# Tuning a nanobody against a PepSY domain-containing protein

The target is a PepSY domain-containing protein from Rhodospirillales.

Target sequence: MALSSERIEEVVAIASRGFAAGQPVKAVVQAVKEASPGLTVTGTFASIMAEDPYREEARFDLFLVDGSGHCWTITEKPESATGVVIAEHDEE

Starting nanobody, numbered sequentially along the chain: QLQLVESGGGLVQAGGSLRLSCTASGSADYMGWFRQGPGKEREFVAVIDWDDGFTYYVDSVKGRFTISRDNAKNTLYLQMNSLKSEDTAVYYCAAATYETREWAYWGKGTRVTVSS

All structures and outcomes here are computed predictions, not laboratory measurements.

## 1. What does Y30H + D49S + Y56F + Y98I do?

The binder's Y30 and Y56 hydrogen-bond to the target backbone at G43 and A50, respectively. Its D49 forms a salt bridge with target K26, and its Y98 lies against target K26 and F45.

Prediction: The mutant ranks about level with the starting design, which remains the current lead. H30 keeps the backbone bond and adds one to target T44, while S49 loses the salt bridge and F56 its hydrogen bond. Gains and losses may cancel.

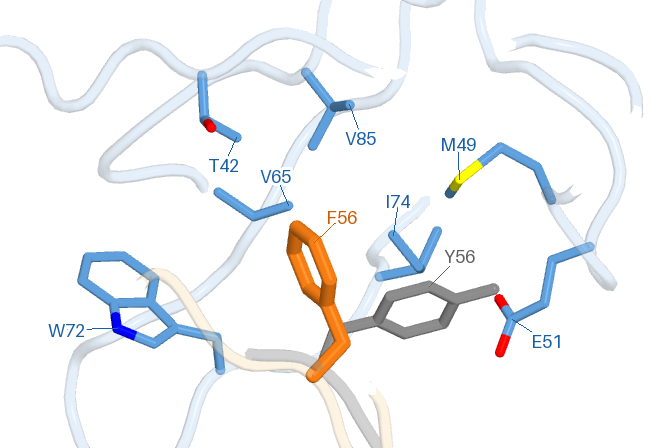
Y56F, old side chain in gray and new in orange, with target residues including M49 and I74 in blue. Dashes in these pictures mark polar contacts in a single prediction; some don't hold up in repeat predictions, and the text doesn't count them.

## 2. How does R101A fare?

The binder's R101 forms salt bridges with target E88 and D90, rests on F45, and hydrogen-bonds with S47 and H89.

Prediction: Alanine is expected to reduce affinity sharply. No reliable binding pose emerges, probably because a methyl group cannot replace arginine's long reach and many polar interactions.

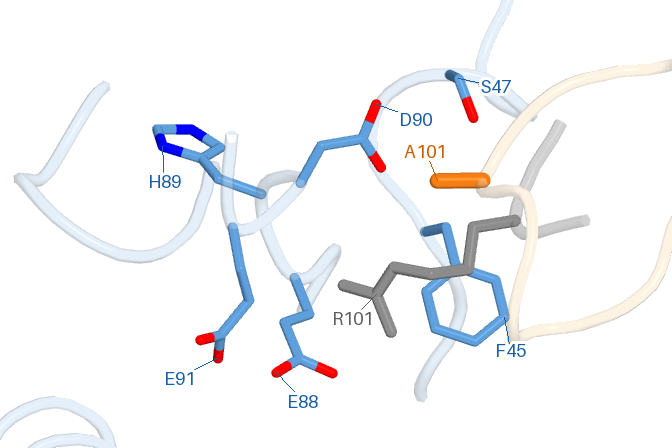
R101A, overlaid on the earlier pose, near target F45, E88 and D90.

## 3. What happens with Y98L?

The binder's Y98 sets its aromatic ring against target K26 and F45.

Prediction: This mutant ranks higher and becomes the current lead. L98 keeps only the F45 contact, and elsewhere the binder loses a contact with target C71 and a hydrogen bond to target I48. Leucine may fit more easily beside F45, but the contacts do not explain the gain.

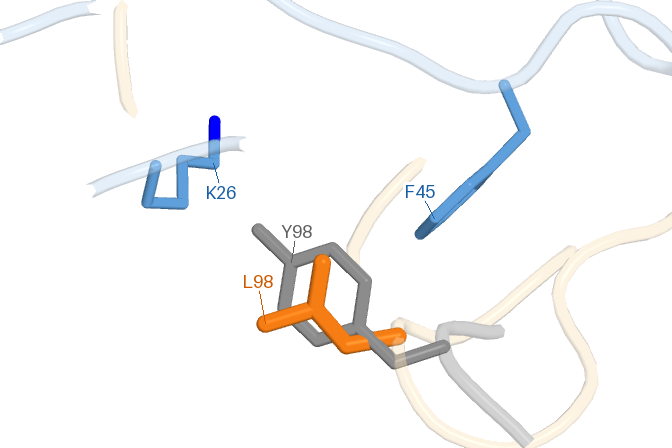
Y98L beside target K26 and F45.

## 4. What about A96T + T100S + E102R + W103F?

The binder's A96 grazes target I48, and its W103 rests against that residue. Binder T100 has no steady partner, while E102 sits near the target's similarly negative D90.

Prediction: The combination is expected to enhance affinity, and all four mutations carry forward. The pose shifts: T96 meets target F45, R102 and F103 make only glancing contacts, and S100 stays free. Binder Y30 gains target V25 and K26, and binder R101 now lies by target G22 and P24, still paired with E88. Relief of charge repulsion may help, though no mutation can be credited alone.

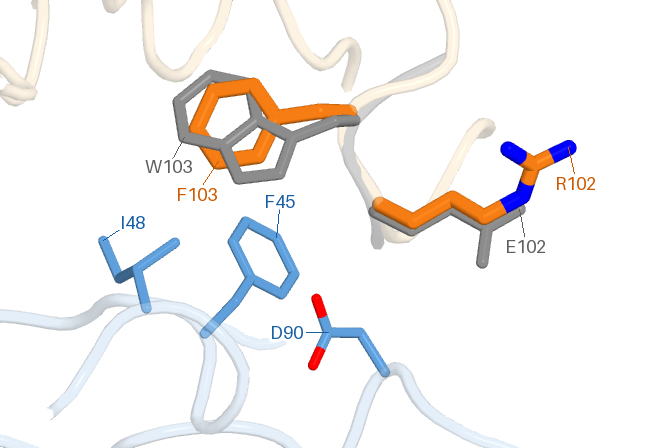
W103F and E102R near target F45, I48 and D90, with the old binder overlaid on the new pose.

## 5. Where does V47M + F54A + Y56V + R101E rank?

Binder V47 touches target I48, and binder F54 covers target T42, W72 and V85. The binder's Y56 hydrogen-bonds to target A50 and E51, and its R101 pairs with target E88.

Prediction: It ranks far lower than the current lead, with no dependable pose. Shrinking two aromatic side chains while reversing a charge plausibly removes too much of the interface.

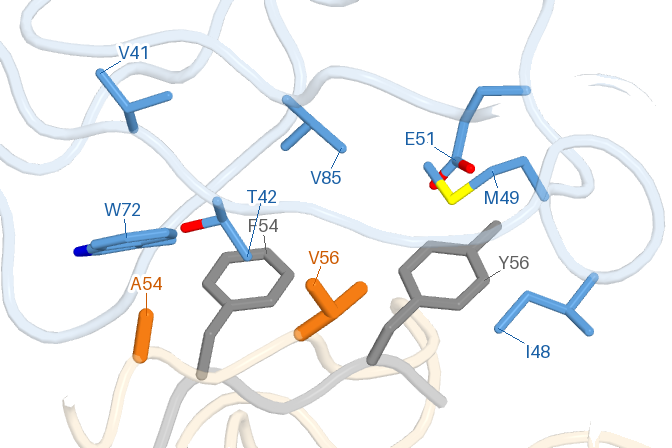
Y56V and F54A among target T42, I48, M49, E51, W72 and V85.

## 6. What comes of F54L + T55Q + T96N + E99G?

Binder F54 sits on target T42, W72 and V85, and binder T96 on target F45. The binder's T55 and E99 have no lasting contacts.

Prediction: These changes are expected to reduce affinity greatly. The binder cannot be placed with confidence. Poorer nonpolar packing or a loop loosened by glycine could contribute.

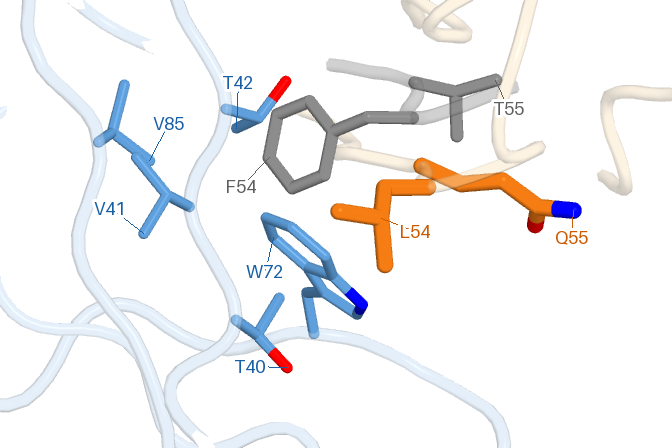
F54L and T55Q near target T42, W72 and V85.

## 7. Does W50V make a difference?

The binder's W50 is bulky but makes no consistent contact with the target.

Prediction: The valine mutant ranks higher and takes over as the current lead. V50 has no steady partner either, though binder L98 gains a contact with target K26. The effect is presumably indirect, perhaps letting nearby loops settle.

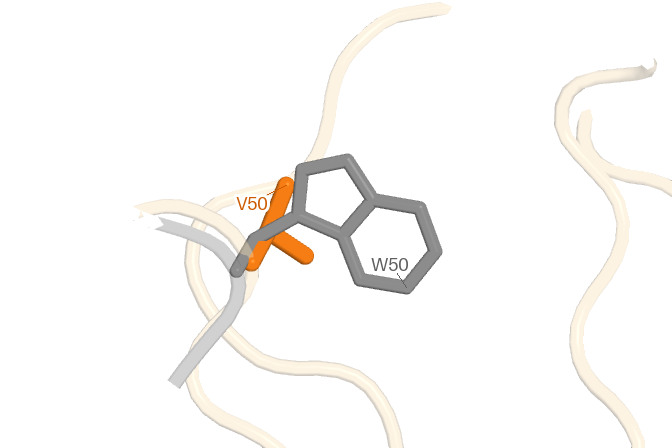
W50V, with no target residue close enough to draw.

## 8. How does Y30R + D49N + Y56L + R101K compare?

Binder Y30 nestles among target V25, K26 and G43 to F45, while binder Y56 spans target I48 to E51 and W72. The binder's D49 and R101 form salt bridges with target K26 and E88.

Prediction: The mutant ranks much lower and finds no convincing pose. Two rings and a negative charge vanish together, so the cause may be shared.

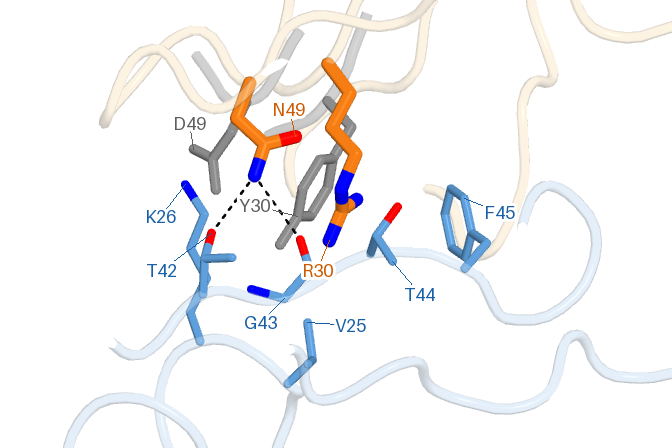
Y30R and D49N near target V25, K26, G43 and F45.

## 9. What does V47L + D49L + Y56H + R102T change?

The binder's V47 and Y56 both touch target I48, with Y56 also bonding to target A50 and E51. Binder D49 pairs with target K26, and binder R102 skims target F45, D90 and E92.

Prediction: This set is expected to reduce affinity substantially. Its pose is uncertain. Leucine cannot form a salt bridge, which is one possible cause among several.

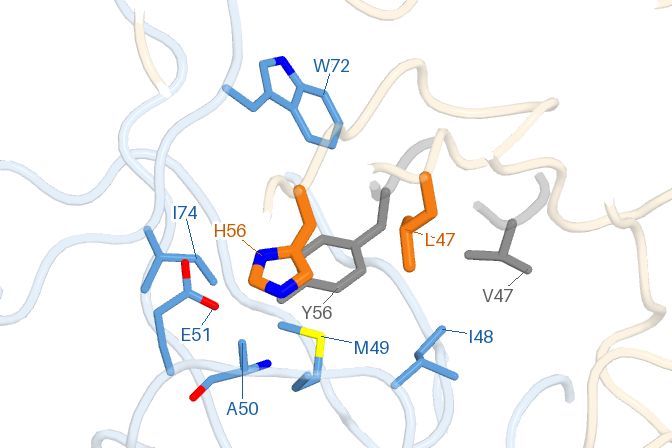
Y56H and V47L near target I48, M49, A50 and E51.

## 10. What is the effect of Y30F?

Binder Y30 contacts target V25, K26, G43, T44 and F45, and hydrogen-bonds to the G43 backbone. Phenylalanine lacks only its hydroxyl.

Prediction: Y30F ranks lower. The ring keeps all the same neighbors, but the hydrogen bond disappears, suggesting that this site rewards a polar tip as well as packing.

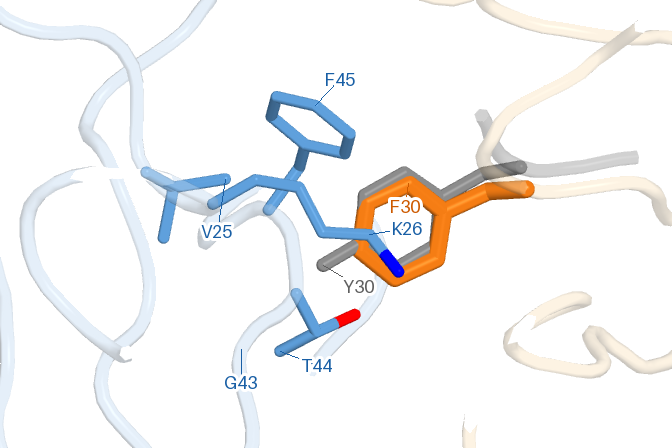
Y30F among target V25, K26, G43, T44 and F45.

## 11. What follows from D49K + D51N + Y56M + R101H?

The binder's D49 and D51 both form salt bridges with target K26. Its Y56 bonds to target A50 and E51, and its R101 to target G22, Q23 and E88.

Prediction: The mutant falls far below the current lead, with no trustworthy pose. A lysine now replaces one acidic partner of target K26 and the other is neutralized, which probably hurts, although the remaining mutations may matter too.

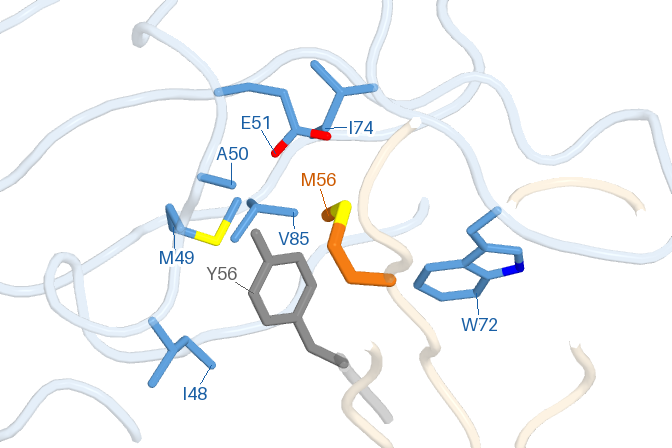
Y56M near target I48, M49, A50, E51 and W72.

## 12. Does T55A matter?

Binder T55 only brushes target W72.

Prediction: Alanine here is expected to reduce affinity by a wide margin. A55 has no steady target contact, and binder L98 loses target K26. These small changes do not account for so large a drop.

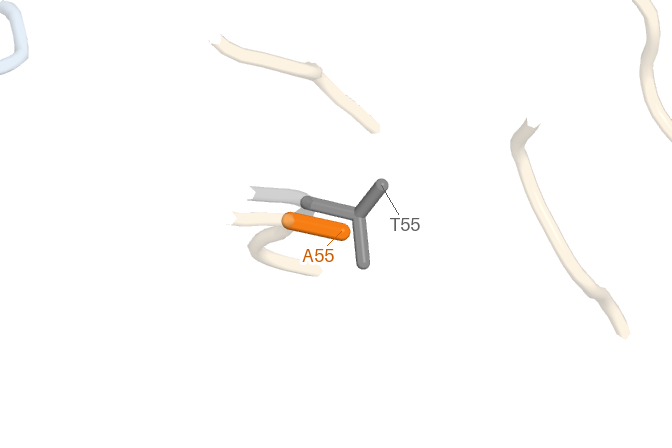
T55A, with no target residue near enough to show.

## 13. How does T55Y turn out?

The same binder threonine, at the fringe of target W72, now becomes a large aromatic residue.

Prediction: This mutant ranks far lower. Y55 merely grazes target H70, C71 and W72. Since smaller and larger replacements both fare badly, threonine may support the binder's own structure: its branched side chain suits a strand, and it sits between the interface residues F54 and Y56.

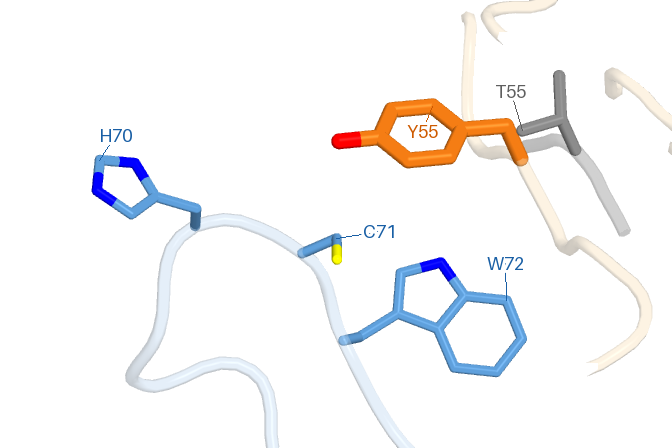
T55Y beside target H70, C71 and W72.

## 14. What does R101E do alone?

Binder R101 hydrogen-bonds to the target backbone at G22 and Q23, leans on P24 and pairs with E88. Glutamate reverses its charge.

Prediction: The swap is expected to reduce affinity. E101 still touches target P24 but loses the hydrogen bonds and puts a negative charge near E88. Those changes likely outweigh new binder contacts with target D90 and F45.

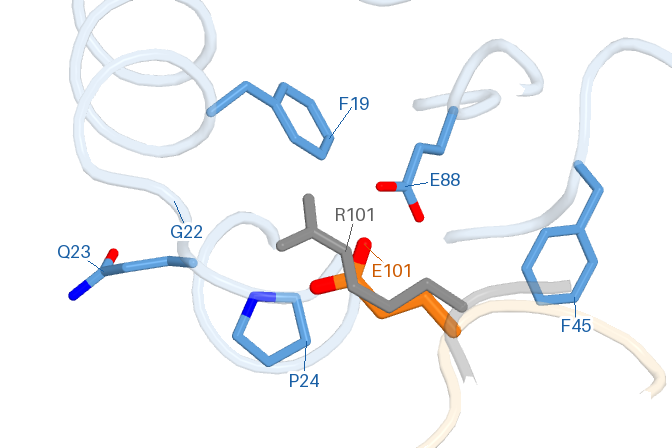
R101E near target G22, Q23, P24 and E88.

## 15. Where does V47P + D52I + F54W + L98Y land?

Binder V47 contacts target I48, and binder D52 hydrogen-bonds to target T42. The binder's F54 lies on target T42, W72 and V85, and its L98 on target P24 and K26.

Prediction: It ranks much lower, and no clear pose forms. Proline may distort a strand, isoleucine cannot make the side-chain hydrogen bond, and larger rings may crowd the interface. These effects cannot be separated here.

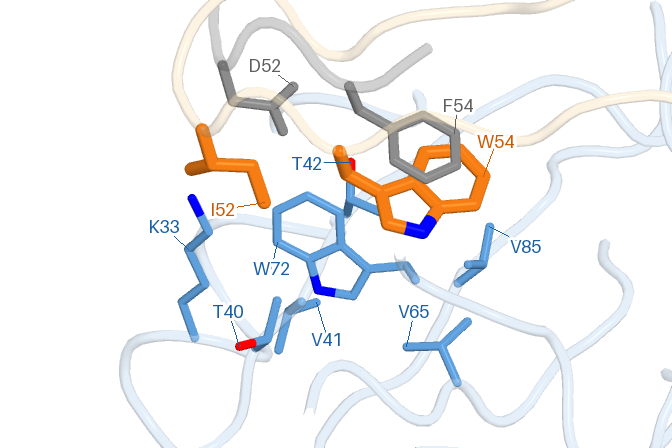
F54W and D52I near target T42, W72 and V85.

## 16. What happens with R102F?

The binder's R102 makes only light contact with target F45, D90 and E92.

Prediction: Phenylalanine ranks lower. F102 settles against target F45, I48 and D90, and binder F103 gains target F45. However, the binder's Y30 loses target T44, its L98 loses target K26, and its R101 loses the bond to target Q23. The added packing may pull the binder away from more useful contacts.

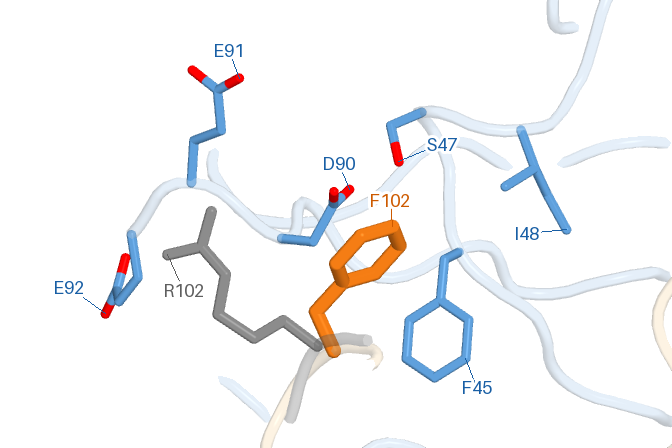
R102F near target F45, I48, D90 and E92.

## 17. How does R101K compare?

Binder R101 engages target G22, Q23, P24 and E88. Lysine keeps the positive charge on a shorter side chain.

Prediction: The mutation is expected to reduce affinity steeply. K101 loses those partners and touches target E91 instead. Since even glutamate costs less, charge alone cannot explain the preference for arginine. Its reach and flat, hydrogen-bonding tip probably matter.

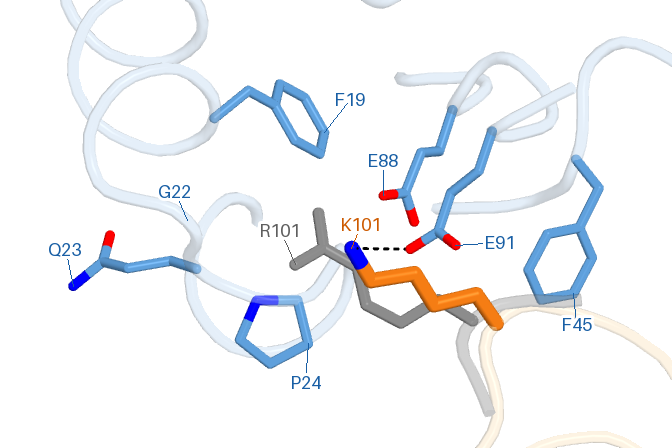
R101K near target G22, Q23, P24, E88 and E91.

## What does this target want from a binder?

The best design is the mutant from step 7, which carries W50V + A96T + Y98L + T100S + E102R + W103F. It ranks far higher than the start, and its interface is predicted with confidence.

Final sequence: QLQLVESGGGLVQAGGSLRLSCTASGSADYMGWFRQGPGKEREFVAVIDVDDGFTYYVDSVKGRFTISRDNAKNTLYLQMNSLKSEDTAVYYCAATTLESRRFAYWGKGTRVTVSS

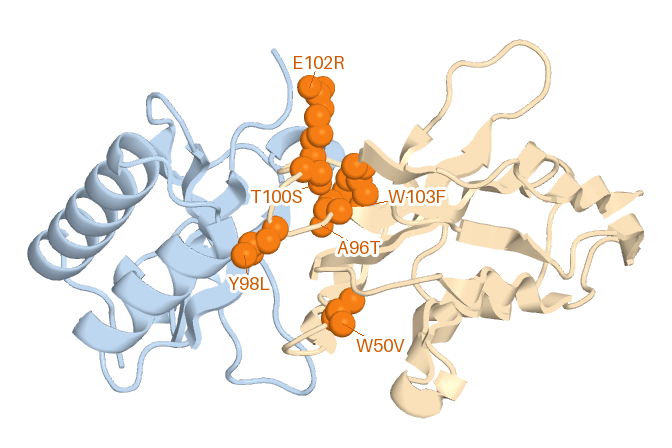
The final complex, with the target in pale blue, the binder in pale orange and the mutated side chains as orange spheres.

The predictions most clearly favor two anchors on the binder: tyrosine at 30, which combines ring packing with a bond to the target's G43 backbone, and arginine at 101, which reaches target G22, Q23 and E88.

The modelled interface also uses the binder's acidic D49 and D51 against target K26, and its D52 against target T42. Aromatic F54 covers target T42, W72 and V85, while Y56 packs and hydrogen-bonds along target I48 to E51. The binder's nonpolar F34, F44 and V47 meet target I48. These positions change only in groups or not at all, so their individual needs are less certain.

Elsewhere on the binder, the predictions favor leucine over tyrosine at 98, valine over tryptophan at 50, and keeping threonine at 55, even though the latter two positions have little contact with the target. They argue against treating lysine as a stand-in for R101, adding phenylalanine at 102 for extra packing, or replacing several of the final interface's main residues at once.